Side-chain recognition of ribosome-binding factor A by an antibody Fv

Ribosome-binding factor A is a bacterial protein that assists maturation of the small ribosomal subunit. The target here came from a Magnetococcales bacterium, and the binder was an antibody Fv. All structures and binding effects described are model predictions, and experiments might show otherwise.

Target sequence: MKEMSVRQERVAEQIREALGQSLSKGGFKNPLIDGMISIPHVWISPDLRNARVFFTTLNDADQDMTKEVAKALNAEAFRFQQELTKFSRKSTPRLKFIPDEDTARTARIEALFNQIGVGA

Starting Fv: VH: EVKLVESGGDLVKPGGSLKLSCAASGFTFSDYAMSWVRQTPDKRLEWVATISSSGGRTYYPDSVKGRFTISRDNAKNTLYLQMSSLKSEDTAMYYCARLSRSFPYAMAYWGQGTTVTVSS VL: DIELTQSPSSLTVTAGEKVTMSCKSSQSLDEDDDPWNSLTWYQQKPGQPPKLLIYWVSFRASGVPDRFTGSGSGRDFTLTISSVQAEDLAVYYCQNKYRFRVTFGAGTKLELK

Co-folded model of the target and the binder:
Amino acid sequence: MKEMSVRQERVAEQIREALGQSLSKGGFKNPLIDGMISIPHVWISPDLRNARVFFTTLNDADQDMTKEVAKALNAEAFRFQQELTKFSRKSTPRLKFIPDEDTARTARIEALFNQIGVGA
Amino acid sequence: EVKLVESGGDLVKPGGSLKLSCAASGFTFSDYAMSWVRQTPDKRLEWVATISSSGGRTYYPDSVKGRFTISRDNAKNTLYLQMSSLKSEDTAMYYCARLSRSFPYAMAYWGQGTTVTVSS
Amino acid sequence: DIELTQSPSSLTVTAGEKVTMSCKSSQSLDEDDDPWNSLTWYQQKPGQPPKLLIYWVSFRASGVPDRFTGSGSGRDFTLTISSVQAEDLAVYYCQNKYRFRVTFGAGTKLELK
């Protein structure tokens, strides 16, 4: 079973890139939203109206801190939605920020190890 | 064609130990978090354990914490559940499940299960 | 910890009838500032493992017929089958996740006359 169609994957990647750029630019009032937050994965619904935005932090083992970061990001969802209007003429999806405590971060770390030649 | 095949279920005495295996094929095993879920004779479903795609994180309910250990060998495409200090309430059909990347609580693929019976 | 209470425990209906079953949580799942909570439905036919039916309250999994509808908010969620068919004989389970913990309801068994 595929989670997303080709069209959904293309839109999700556009969202991932746009929100990643917005986070790296900074300028957020809440100090929990810092430059060490990244977005490894985005899911979007088939009707393109709802998006799940997976984020990572440096200390993702702290469940209470991760919950507070998620709250901070979700409280700023309207600002992130407005960033999306700059690359699309259609209505932007409703965003929900969700901690990614699995594959995307792990794959990134493994890719870095493979790049420097760390073997078996 | 995602395939999950559990094995290792047996009849054991209380206090005994058992190791279950789940052989995975048809997908890149190392990209996915995995879970064990059991179904007791009264047909209730109970989550038993979850492991991240890299194996770096594990999660358990209080009912099995300290007695069960979930592990994986990504080179062999195999998920494991080491069970110790088995009790009669551990009697169940044990399922291996692959979690969704986009909905990491959703178990989109399940194996056929392996039966564990704990009896005097 | 969140508990999920499903009702009724069993239903017997005639093919073609509309069926509604309930899943109630001990805490609200509708909090925008708690991204850990989601409501999922599974169908388990006799002799088979559970099958993902509905995720994120109302989104049908791939291949699930349109007659299945999930809805709800807060503490109260429903699964509706608009016109029950013979192949819908199953036990239906709701599930959520909270802070990496997964909880299932006890199930609603659907039987046909």

The site combined a strand surface (His41, Trp43, Arg52, Phe54, Lys96), a helix running through Gln63 and Lys67, and loops carrying Met1, Glu3 and the acidic stretch Asp100, Glu101 and Asp102. In the starting model, CDR-H3 lay against Glu3 and the strands, while VL contributed mainly aromatic packing.

Binder residues are always marked VH or VL and numbered sequentially along each chain, and unmarked residues belong to the target. Each variant was made from the working design, the best so far, and replaced it only if predicted to bind better.

VL R99G left predicted affinity about where it was. In CDR-L3, the arginine had formed a salt bridge with Asp64 but also sat near the like charge of Lys67. Glycine made no steady contact, so the lost attraction and the relieved repulsion may have cancelled.

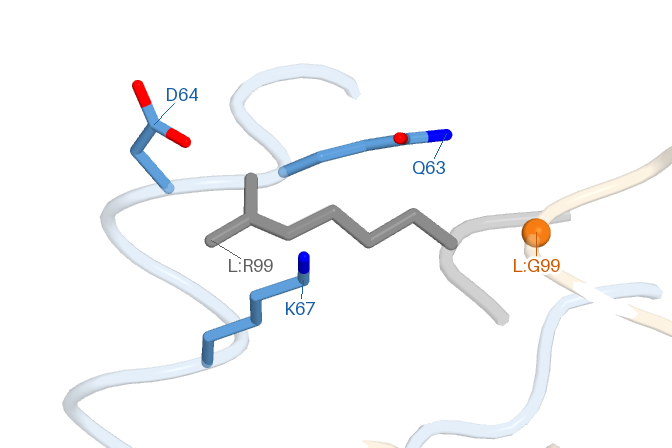
VL R99G near target Gln63, Asp64 and Lys67, with the old side chain gray, the new one orange and target residues blue. Here and below, any dashes link polar atoms that lie close in one sampled model; a bond that most other predictions lack is treated as absent in the text.

VH F103H was predicted to have little effect on binding. The CDR-H3 phenylalanine had packed against Trp43 and Arg52, whereas the more polar histidine found no lasting partner. VL Trp56 gained contact with Ile98, which may have compensated, or the original packing may have contributed little.

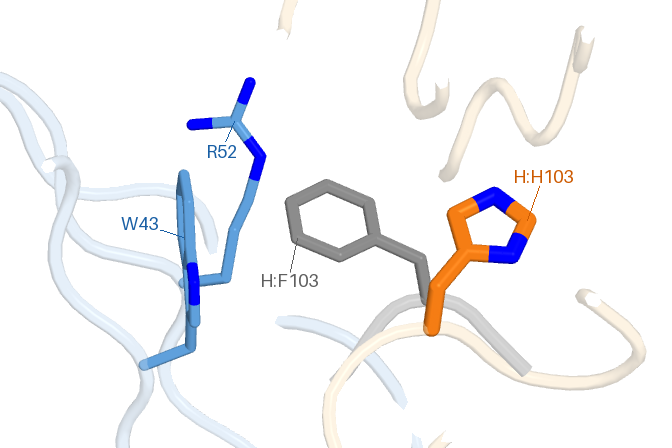
VH F103H beside target Trp43 and Arg52.

VL P35Y appeared to leave modelled binding essentially unchanged. The CDR-L1 proline had only grazed Ala70 and the stretch from Lys96 to Pro99, and tyrosine made no persistent contact. The larger ring evidently found nothing to pack against.

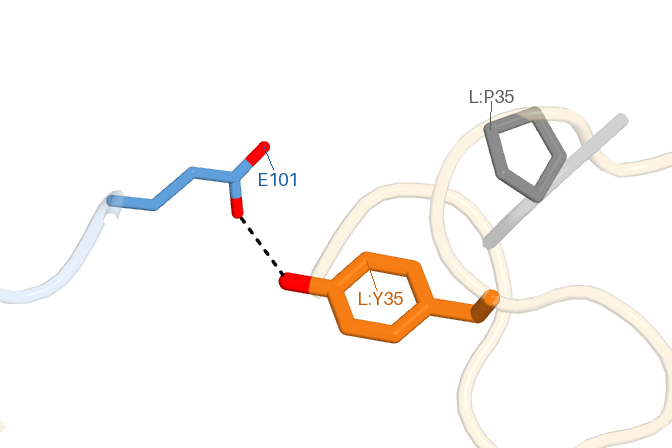
VL P35Y near target Glu101, with the old binder laid onto the new pose.

Compared with the working design, VH S102I + VL D34S was predicted to bind far more weakly, and no reliable pose emerged. VH Ser102 had hydrogen-bonded to Glu3 and His41 through its side chain and to Glu3 and Arg52 through its backbone, while VL Asp34 had only brushed Lys96. Losing the hydroxyl to a branched hydrocarbon was a plausible cause, but the two substitutions were not separated.

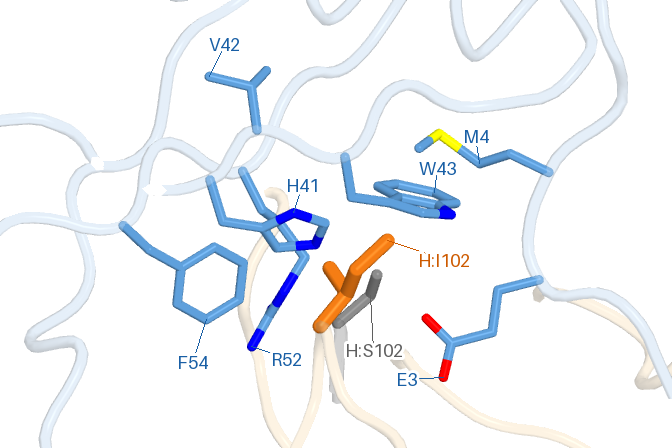
VH S102I laid onto the earlier design's pose, among target Glu3, His41, Trp43 and Arg52.

Checked in silico, VH S102Y + VL W36Y looked about even with the working design. VH Tyr102 exchanged the serine's hydrogen bonds for packing along Glu3, Met4 and His41 to Trp43. In CDR-L1, VL Tyr36 kept the tryptophan's contacts with Pro99 and Glu101 but touched Thr66 instead of Lys67. New packing may have offset the lost polar contacts, although opposing effects of the two substitutions could not be excluded.

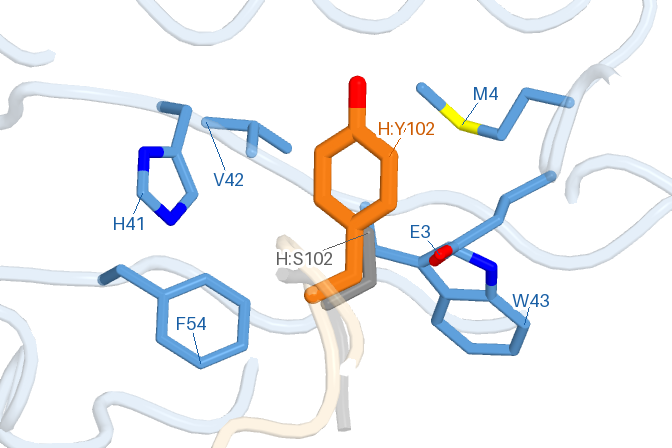
VH S102Y with target Glu3, Met4, His41 and Trp43.

With VH A33L, predicted affinity was retained. The CDR-H1 alanine had scarcely reached Asp102, and leucine packed against it. A hydrocarbon offers a carboxylate no polar partner, which may explain why closer contact brought no gain. The starting Fv remained the working design.

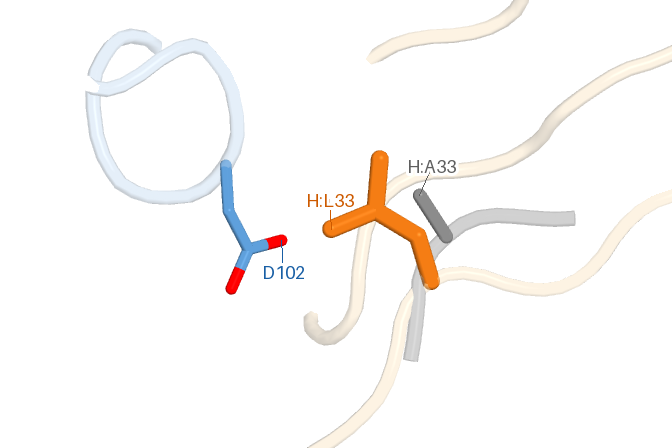
VH A33L next to target Asp102.

VH F103W + P104D was predicted to improve binding and became the working design. The pose shifted. VH residue 103 left Trp43 and Arg52 to pack on Met1 and Glu3, hydrogen-bonding to the Glu3 backbone. VH Asp104 gave up the proline's packing on Phe54 and made no steady contact itself. Nearby, VH Arg98 gained a salt bridge with Glu3, VH Arg101 packed on His41, and VH Tyr105 hydrogen-bonded to Asp100. The benefit seemed to lie in a reseated CDR-H3, though this variant alone could not assign it to either substitution.

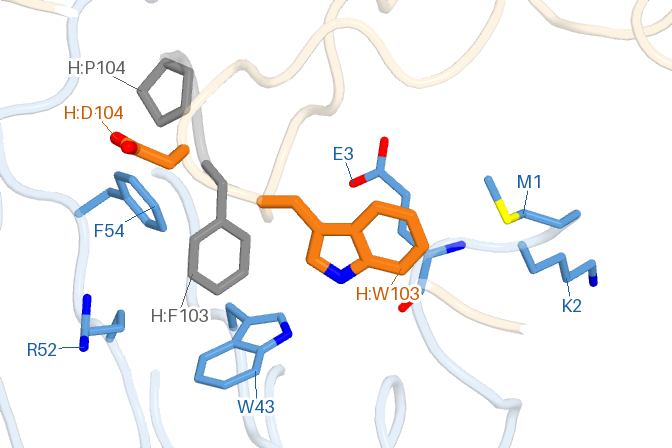
VH F103W + P104D with target Met1, Glu3, Trp43, Arg52 and Phe54.

VH R101I appeared to impair modelled binding severely. The arginine had packed on His41, whereas isoleucine only skimmed Glu3, His41, Phe54 and Asp100. Salt bridges from VH Arg98 to Glu3 and from VL Glu31 to Lys96 also disappeared. A long, positive side chain probably suited these acidic surroundings and helped hold the loop in place.

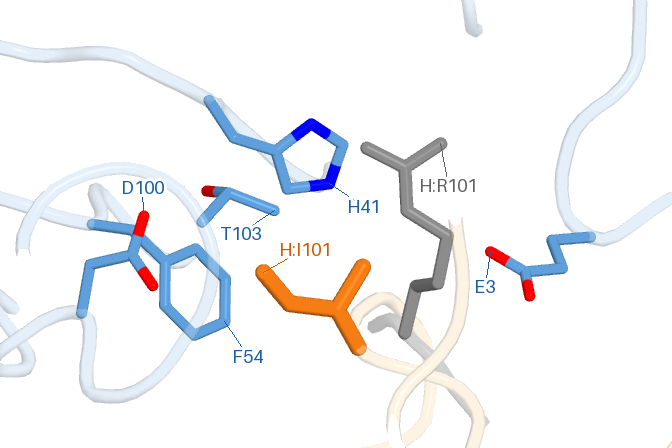
VH R101I among target Glu3, His41, Phe54 and Asp100.

Against the working design, the VH A108S variant was predicted to bind more weakly. This CDR-H3 alanine had no steady target contact, and serine made only a glancing one with Met1. Yet the salt bridges from VH Arg98 to Glu3 and from VL Glu31 to Arg52 were lost, suggesting an indirect effect on loop conformation.

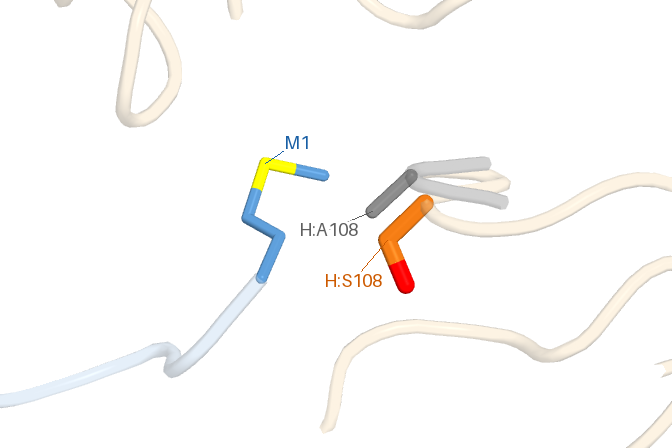
VH A108S near target Met1.

In silico, VH W103F looked like an improvement, and it was carried forward. The restored phenylalanine packed on Glu3 without the tryptophan's Met1 contact or backbone hydrogen bond, so the contacts did not explain the gain. The comparison was informative nonetheless. The working design now differed from the start only by VH P104D, which isolated that substitution as beneficial. Replacing proline may have freed the backbone to settle differently.

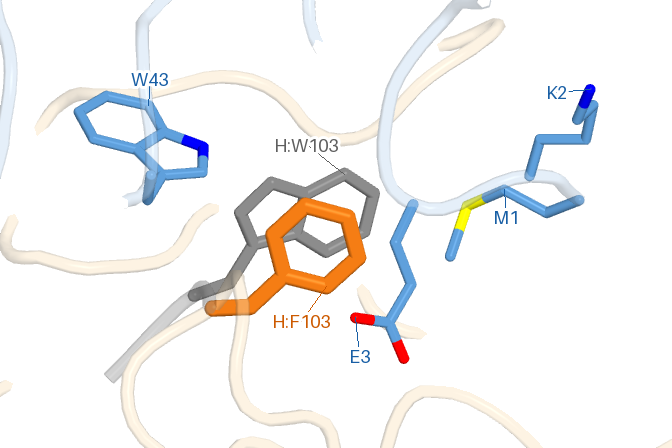
VH W103F with target Met1, Glu3 and Trp43.

For VH R101I in this new background, predicted affinity was greatly diminished. Here the arginine both packed on His41 and formed a salt bridge with Asp100, and isoleucine preserved only the packing. VH Tyr105 lost its hydrogen bond to the Asp102 backbone, and the salt bridges from VL Glu31 to Arg52 and VL Asp32 to Lys96 broke. Hydrophobic contact alone again seemed unable to replace the arginine's reach and charge.

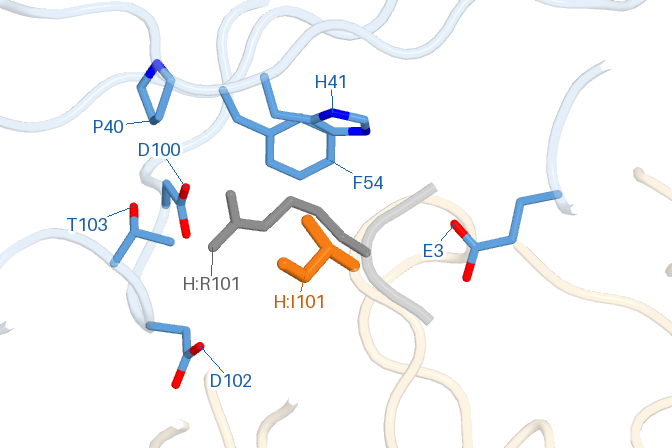
VH R101I with target His41, Phe54 and Asp100.

VL F100N was predicted to weaken binding greatly. The CDR-L3 phenylalanine had lain across Glu101 and Asp102, while asparagine reached only Glu101. The same CDR-L1 salt bridges were lost, and VH Arg57 came near the like charge of Arg105. A broad ring apparently supported this acidic loop better than a small amide did.

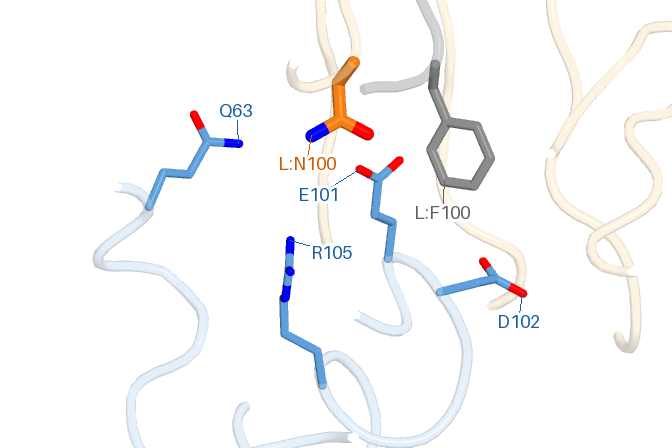
VL F100N beside target Gln63, Glu101, Asp102 and Arg105.

VH A33L, made in the current working design, appeared to impair modelled binding. Leucine again packed on Asp102, but VL Phe100 lost its contact with that residue, VH Ser102 its backbone hydrogen bond to Glu3, and VL Glu31 its salt bridge with Arg52. Some contacts formed elsewhere. Bulk that had been tolerated in the starting pose seemed to crowd the shifted one.

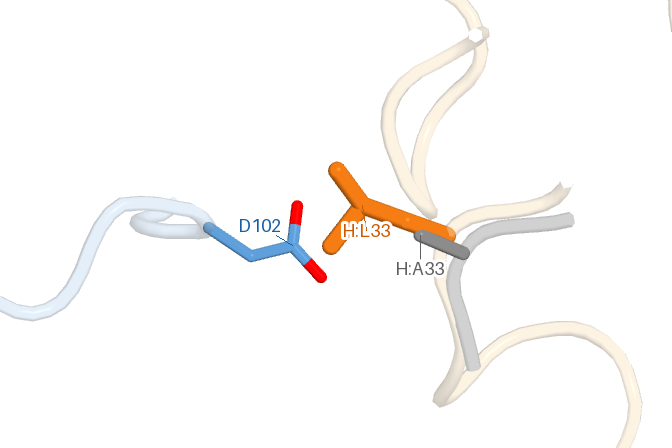
VH A33L against target Asp102.

Relative to the working design, the VH S102D variant was predicted to bind more tightly, and it was adopted. Aspartate kept the hydrogen bond to His41 and the packing on Trp43, and added packing on His41, while VH Arg101 gained contact with Phe54. It also gave up the serine's hydrogen bonds to Glu3 and the backbone one to Trp43, and placed a negative charge near Glu3. A closer fit to His41 may have outweighed these costs, though the contacts explained the result only partly.

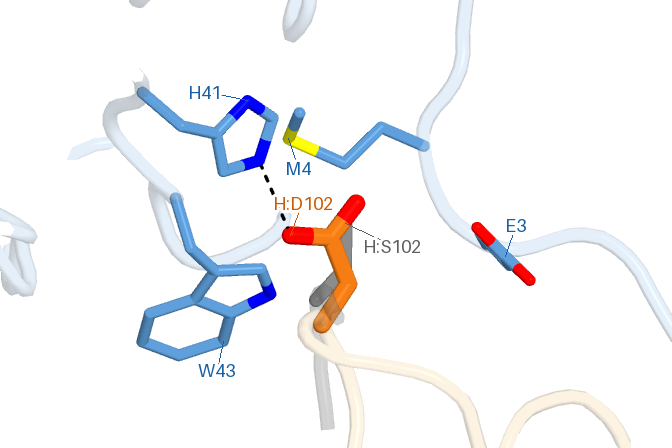
VH S102D with target Glu3, Met4, His41 and Trp43.

Evaluated computationally, VH D102F looked much worse. Phenylalanine spread over Glu3, Met4, His41, Trp43 and Phe54 but could not hydrogen-bond to His41. VH Arg98 lost its salt bridge with Glu3, and VH Arg101 its packing on Phe54. Tyrosine had been tolerated here in an earlier paired variant, so size alone was an unlikely explanation. The missing polar group, the shifted pose or both may have mattered.

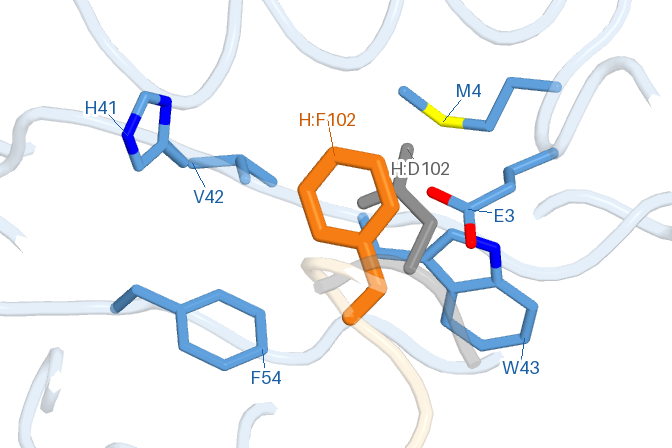
VH D102F among target Glu3, Met4, His41, Trp43 and Phe54.

With VH Y105M, predicted affinity fell sharply. The CDR-H3 tyrosine had hydrogen-bonded to Asp100 and the Asp102 backbone while packing on Glu101 and Asp102. Methionine kept only the Asp102 packing, and VH Arg101 lost its packing on His41 and Phe54. The acidic loop seemed to require the combination of a flat ring and a hydrogen-bond donor.

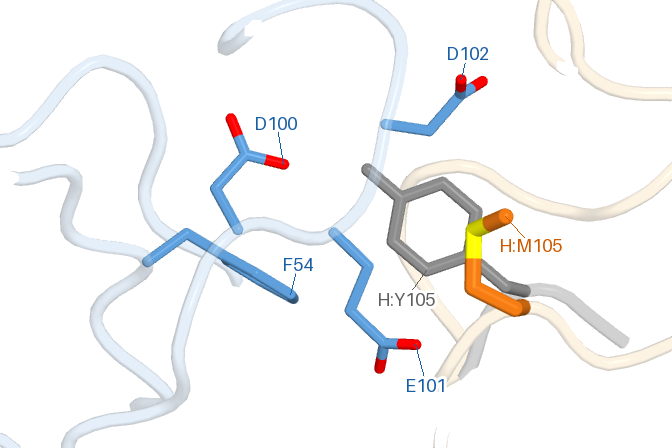
VH Y105M with target Phe54, Asp100, Glu101 and Asp102.

VH R101S + VL E31D was predicted to weaken binding greatly, and yielded no dependable pose. VH Arg101 had engaged His41, Phe54 and Asp100, while VL Glu31 had formed a salt bridge with Arg52 and packed on Lys96. Both replacements were shorter and may have failed to reach their partners. The result agreed with the earlier losses at VH residue 101, but neither substitution could be blamed alone.

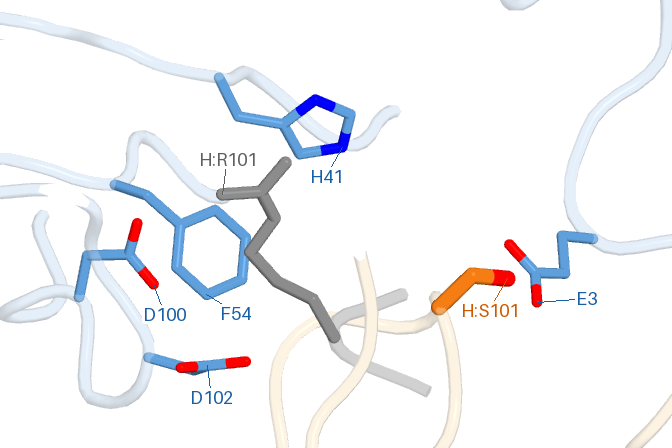
VH R101S laid onto the earlier design's pose, near target Glu3, His41, Phe54 and Asp100.

The best design overall was therefore VH S102D + P104D. It had a confidently modelled interface and was predicted to bind far better than the starting Fv.

Final Fv: VH: EVKLVESGGDLVKPGGSLKLSCAASGFTFSDYAMSWVRQTPDKRLEWVATISSSGGRTYYPDSVKGRFTISRDNAKNTLYLQMSSLKSEDTAMYYCARLSRDFDYAMAYWGQGTTVTVSS VL: DIELTQSPSSLTVTAGEKVTMSCKSSQSLDEDDDPWNSLTWYQQKPGQPPKLLIYWVSFRASGVPDRFTGSGSGRDFTLTISSVQAEDLAVYYCQNKYRFRVTFGAGTKLELK

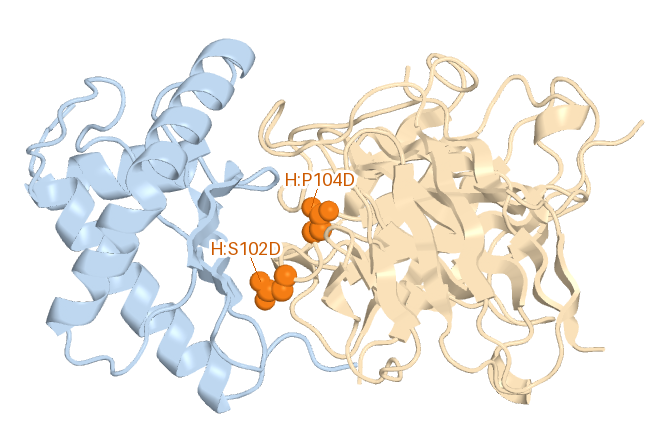
The final complex, with the target pale blue, the binder pale orange and side chains that differ from the start as orange spheres.

For this target, the predictions favored an interface centered on CDR-H3: arginine at VH 101 to span His41, Phe54 and Asp100, a small polar residue at VH 102 (aspartate did best) to hydrogen-bond to His41, and tyrosine at VH 105 with phenylalanine at VL 100 to cover the acidic loop. They preferred phenylalanine to tryptophan at VH 103 and aspartate to proline at VH 104, the latter probably for loop shape, since it lay near the like charge of Glu101. Salt bridges from VH Arg98 to Glu3, and from VL Glu31 and VL Asp32 to Arg52 and Lys96, were often lost in weaker variants and appeared worth preserving. The predictions disfavored enlarging the alanines at VH 33 and VH 108 in the shifted pose, and trading polar contacts at VH 101, 102 or 105 for purely hydrophobic packing.